The surface that this nanobody covers on the cyanobacterial heterocyst frequency control protein PatD is helical, with nonpolar side chains set among polar and charged ones.

Target sequence: MLPPTHQKTYEKFKQSLVKLMEWQSEGQFSPKWGRDLSQLLLKAQTIFQFEVLVLDNEQLPPDLAYVLQSCETEIHKQLRLLLMDAHYLQSARHPETIHNRIELFRDRLSRLINDCHQLLQ

Starting nanobody: QVQLVESGGGLVQPGGSLRLSCAASGFRIRFSDMYWVRQAPGKGPEWLSHMAPETDSTKYTDSVKGRFTISRDNAKNTLYLQMNSLKPDDTAVYYCVAKLFFQPGIDYWGQGTQVTVSS

All structures and outcomes here are computed, and none rests on a binding measurement. Numbering is sequential along each chain and follows no antibody scheme. Each mutant is built from and compared with the reference, the best design so far.

Q: What does p.Phe102Leu do in the binder's CDR3 loop?

A: It is predicted to be strongly damaging. Phe102 rests against target Gln45, His76 and Leu79, whereas the mutant cannot be placed reliably. Leucine is also nonpolar, but may be too small to replace the ring.

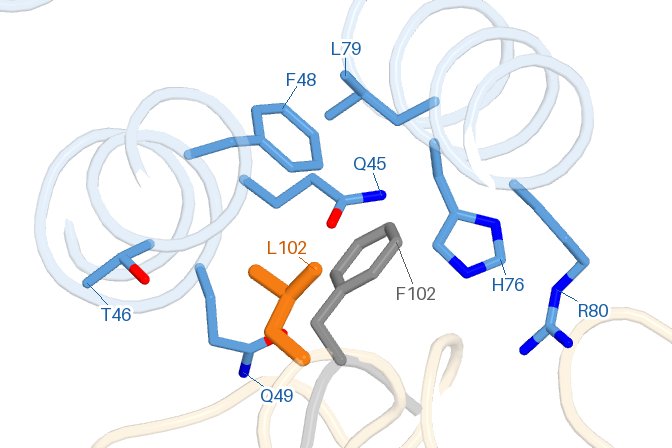
Substitution p.Phe102Leu is shown with the old side chain gray, the new one orange and target residues, including Gln45, His76 and Leu79, blue. Dashes in these pictures mark polar contacts in a single prediction; the text follows the consensus of the predictions, so the two can differ.

Q: How does p.Phe102Trp fare alongside p.Gly26Glu in CDR1?

A: The pair is computed to be highly unfavorable, with no dependable binding mode. Gly26 only grazes target Phe50 and Val54, so crowding by tryptophan is the likelier cause, though it is not isolated.

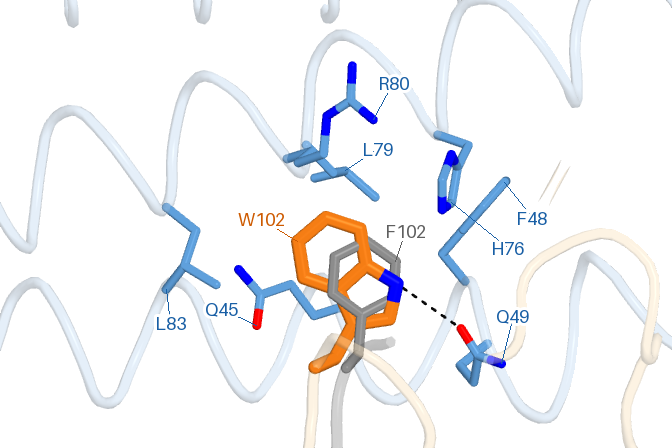
Substitution p.Phe102Trp appears with target Gln45, His76 and Leu79.

Q: What follows from p.Arg28Thr with p.Phe31Gln in CDR1?

A: This mutant is predicted to be severely damaging. Both original residues lie against target Leu53, and Phe31 also meets target Glu72, Thr73 and His76. No convincing complex forms, perhaps because the replacements offer less nonpolar surface.

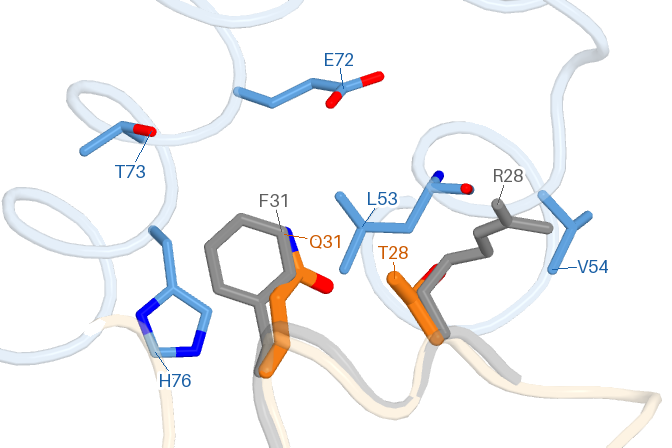
Substitutions p.Arg28Thr and p.Phe31Gln are overlaid on the reference pose near target Leu53 and His76.

Q: What happens when p.Gly26Glu accompanies p.Phe101Tyr?

A: The combination is predicted to be advantageous and becomes the reference. Glu26 still only brushes the target. Tyr101 preserves the aromatic contact with target His76 and Arg80, and binder Phe102 now reaches that arginine too. Neither substitution can be credited alone.

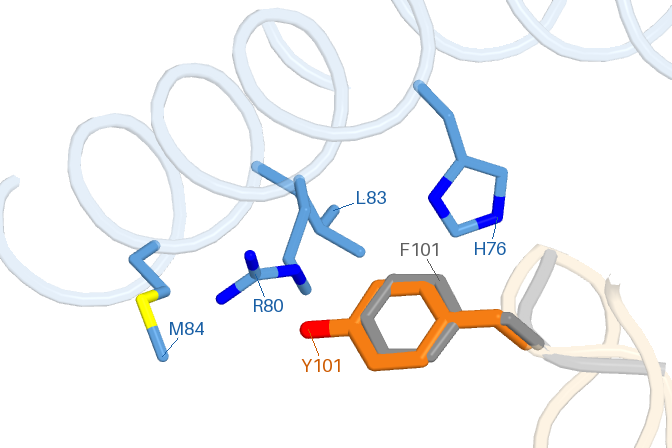
Substitution p.Phe101Tyr appears with target His76 and Arg80.

Q: What is the effect of p.Glu54Asp in CDR2?

A: It is predicted to be tolerated, and the reference stands. Glu54 skims target Thr73, while the shorter aspartate makes no lasting contact, so there seems little to lose.

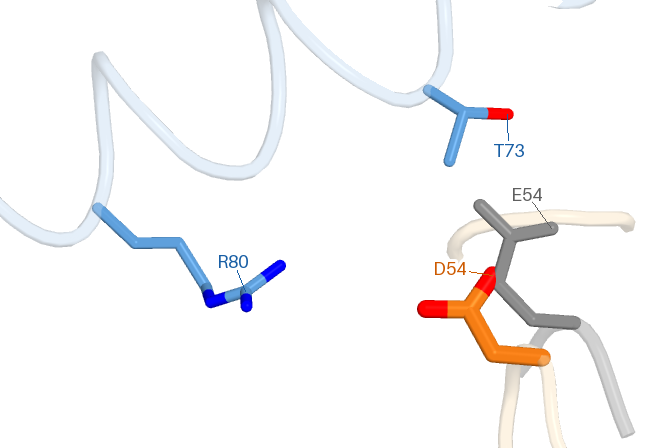
Substitution p.Glu54Asp appears with target Thr73 and Arg80.

Q: How do p.Glu26Asp and p.Arg28Ile fare together?

A: They are computed to be very unfavorable. Their own contacts do not explain this: residue 26 stays peripheral and residue 28 still meets target Leu53. Elsewhere, despite new hydrogen bonds, binder Phe102 gives up target His76, Leu79 and Arg80 for Leu42.

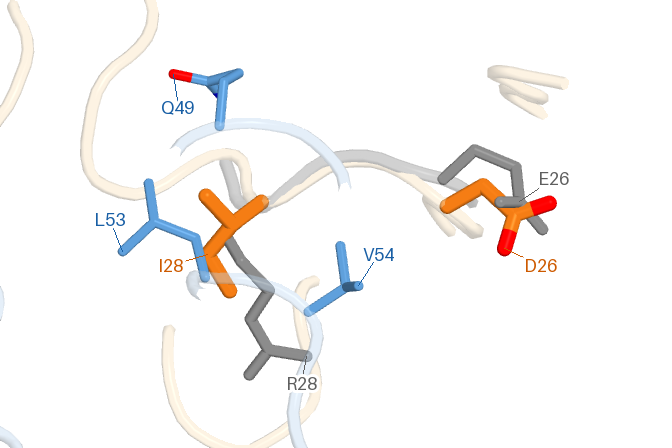
Substitutions p.Glu26Asp and p.Arg28Ile appear with target Leu53 and Val54.

Q: What comes of p.Glu54Ser with p.Leu100Ser?

A: The pair is predicted to be strongly damaging, leaving no trustworthy placement. Leu100, in CDR3, sits against target Gln49 and Phe50. Shrinking it to a polar serine plausibly costs more than changing the marginal Glu54.

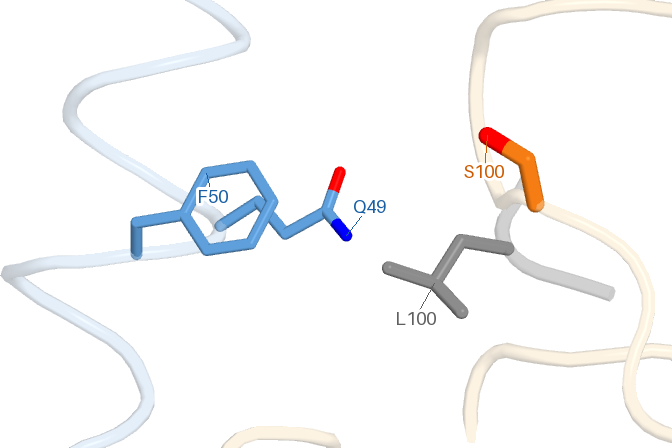
Substitution p.Leu100Ser appears with target Gln49 and Phe50.

Q: What about p.Phe27Tyr with p.Leu100Phe?

A: This mutant is computed to be highly unfavorable, again without a reliable complex. Phe27 hardly reaches target Gln49 and Val54. A rigid ring may fit poorly at binder position 100, although the tyrosine could also contribute.

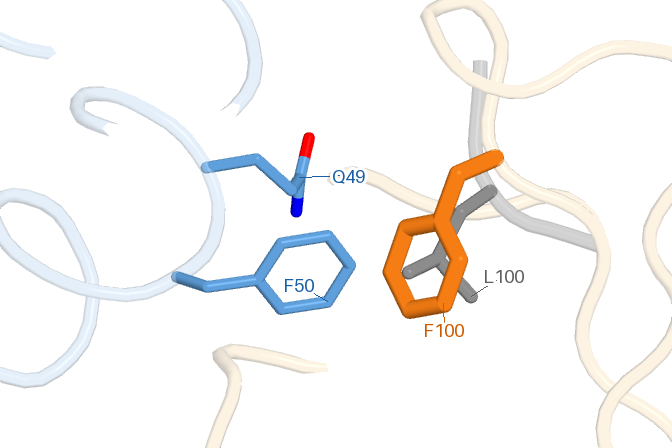
Substitution p.Leu100Phe appears with target Gln49 and Phe50.

Q: What does p.Leu100Ile do?

A: It is computed to be favorable and is carried forward. Isoleucine keeps the contacts with target Gln49 and Phe50, but branches nearer the backbone, which may reshape the loop. Binder Tyr101 moves from target Arg80 to Leu42 and Gln45. Binder Phe27 settles against target Phe50 as binder Gln103 leaves it.

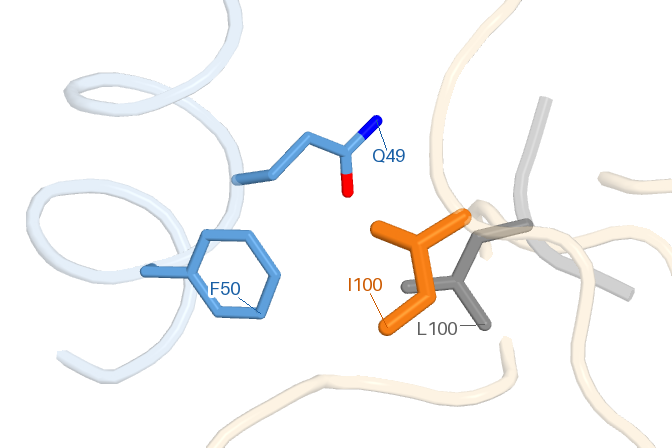
Substitution p.Leu100Ile appears with target Gln49 and Phe50.

Q: How does p.Tyr101Leu fare?

A: Predicted to be advantageous, it gives the new reference. Tyrosine contacts target Leu42, Gln45, Thr46 and Phe50, hydrogen-bonding to the threonine. Leucine trades that threonine for target Gln49, and its compact shape may suit this partly nonpolar patch. Binder Asp33 gains a salt bridge to target Arg80, and the binder's Phe31 backbone a hydrogen bond to target Gln49. Binder Phe102 leaves target His76 and Leu79 and now lies against Leu83, Met84 and His87.

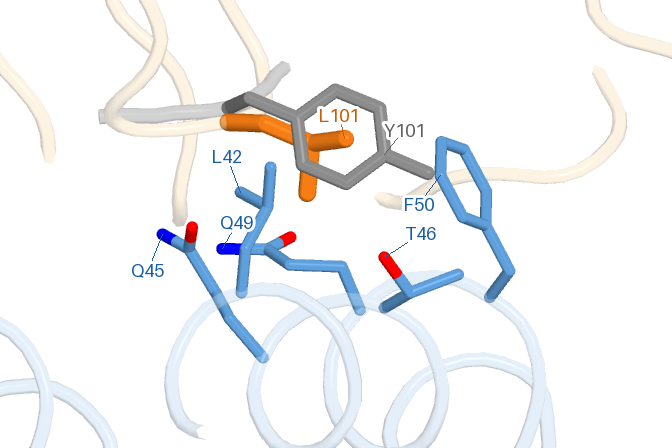
Substitution p.Tyr101Leu appears with target Leu42, Gln45, Thr46, Gln49 and Phe50.

Q: What results from p.Glu26Gly with p.Ile100Phe?

A: Together they are predicted to be severely damaging. Both positions keep their target neighbors, but the newly gained salt bridge and backbone hydrogen bond disappear. The ring's bulk may displace nearby residues, though the glycine's share is unknown.

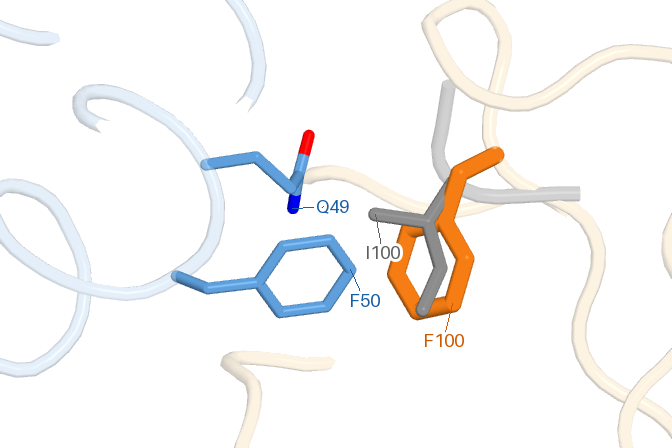
Substitution p.Ile100Phe appears with target Gln49 and Phe50.

Q: What is the effect of p.Phe102Lys?

A: It is computed to be unfavorable. Lysine retains a backbone hydrogen bond to target Gln45 and contact with Leu83, but loses target Met84 and His87. Binder Asp33 also loses its salt bridge. A flexible, charged chain probably covers this patch less well than a ring.

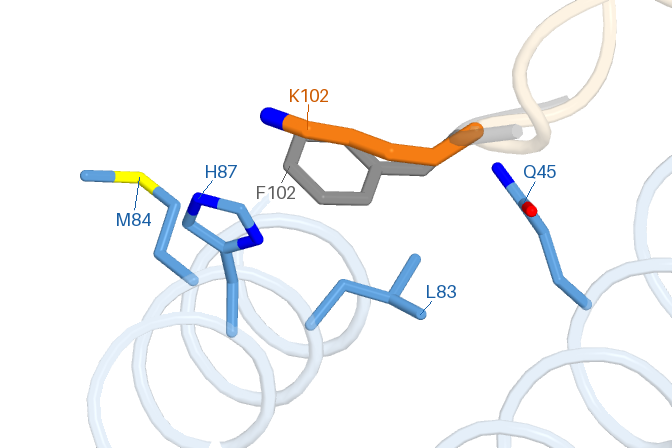
Substitution p.Phe102Lys appears with target Leu83, Met84 and His87.

Q: What happens with p.Phe31Ser?

A: The substitution is predicted to be strongly damaging. Serine adds a backbone hydrogen bond to target His76 but no longer covers target Leu53, Glu72 or Thr73. The bond apparently cannot make up for the lost packing.

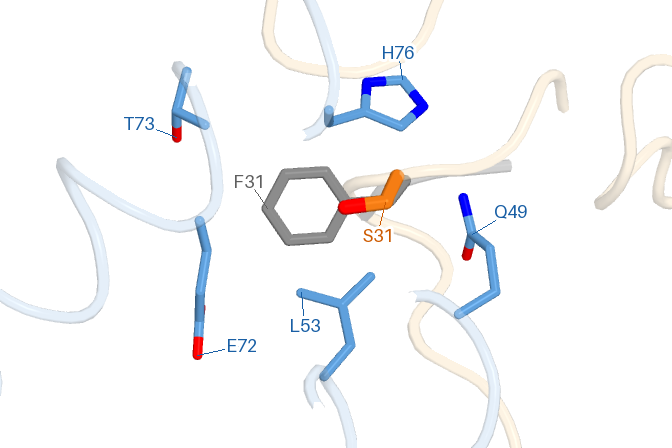
Substitution p.Phe31Ser appears with target Leu53, Glu72, Thr73 and His76.

Q: How does p.Phe102His fare?

A: It is predicted to be damaging. As with lysine, contact with target Met84 and His87 goes, along with the salt bridge to target Arg80. A smaller, more polar ring seems insufficient here.

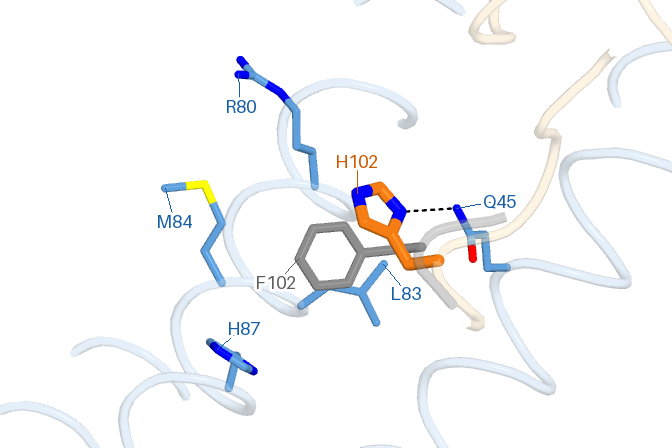
Substitution p.Phe102His appears with target Arg80, Leu83, Met84 and His87.

Q: What follows from p.Phe27Leu with p.Leu101Asp?

A: The pair is computed to be very unfavorable, and the binder shifts position. Residue 27 loses target Phe50, while residue 101 abandons its patch and merely skirts target His76 and Arg80. The cost of burying a charge is a plausible but unisolated cause.

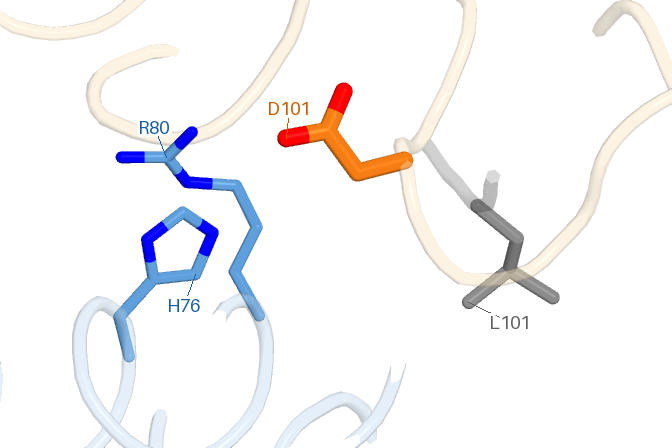
Substitution p.Leu101Asp appears with target His76 and Arg80, the old binder overlaid on the new pose.

Q: What does p.Phe31Asn do?

A: It is predicted to be severely damaging. Asparagine still touches target Leu53 and bonds through its backbone to target His76, but the packing against target Glu72, Thr73 and His76 is gone. It is probably too small and polar.

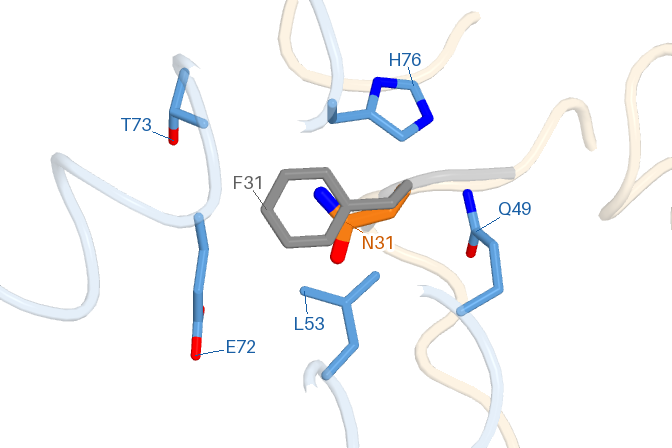
Substitution p.Phe31Asn appears with target Leu53, Glu72, Thr73 and His76.

Q: What about p.Phe31Leu?

A: Leucine is predicted to be tolerated, without replacing the reference. It loses target Thr73 yet still covers target Leu53, Glu72 and His76, suggesting that nonpolar bulk matters more here than aromaticity.

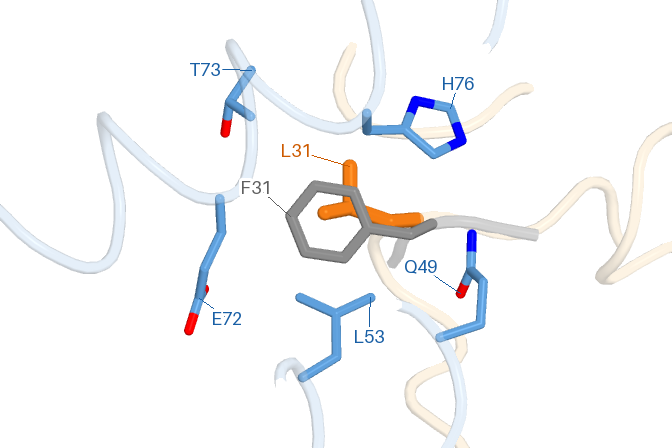
Substitution p.Phe31Leu appears with target Leu53, Glu72 and His76.

Q: How does p.Phe31Tyr fare?

A: It is computed to be neutral, so the reference keeps phenylalanine. The ring still lies against target Leu53, Glu72 and His76. Tyrosine gains a hydrogen bond to target Thr73 while binder Arg30 switches its bond from that threonine to target Gln69, with no evident net benefit.

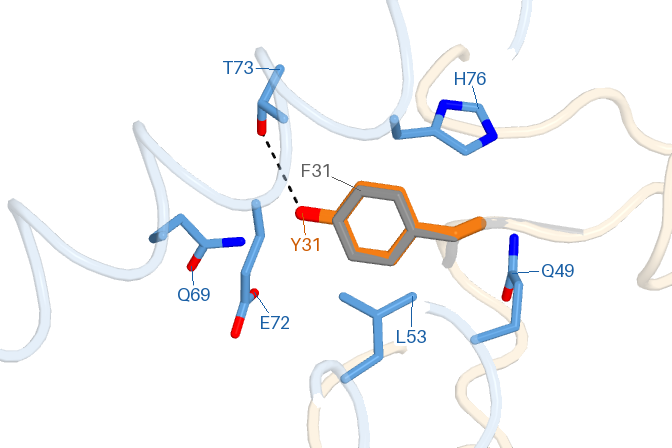
Substitution p.Phe31Tyr appears with target Leu53, Gln69, Thr73 and His76.

The best design overall carries p.Gly26Glu, p.Leu100Ile and p.Phe101Leu, the last reached through tyrosine. It is computed to be far more favorable than the start, with a confidently modelled interface.

Final sequence: QVQLVESGGGLVQPGGSLRLSCAASEFRIRFSDMYWVRQAPGKGPEWLSHMAPETDSTKYTDSVKGRFTISRDNAKNTLYLQMNSLKPDDTAVYYCVAKILFQPGIDYWGQGTQVTVSS

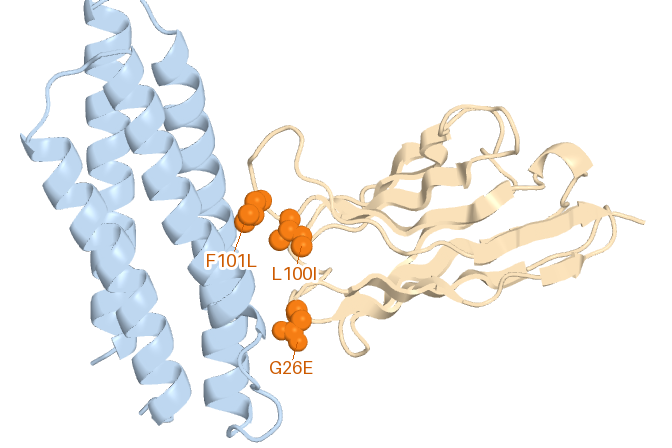
The final complex shows the target in pale blue and the binder in pale orange, with side chains that differ from the start as orange spheres.

Against PatD, the predictions favor nonpolar side chains of well-matched size. In CDR1, binder position 31 needs enough bulk to span target Leu53, Glu72 and His76, which phenylalanine, leucine and tyrosine all supply. In CDR3, the preferred residues are isoleucine at 100 against target Gln49 and Phe50, leucine at 101 extending to target Leu42 and Gln45, and phenylalanine at 102 over target Leu83, Met84 and His87. The salt bridge from binder Asp33 to target Arg80 accompanies this arrangement, and binder Phe27 and Arg28 appear worth keeping, although neither is changed alone.

The predictions disfavor small polar residues at binder position 31 and every replacement tried at 102. On the weaker evidence of paired substitutions, they also argue against serine or phenylalanine at 100 and aspartate at 101.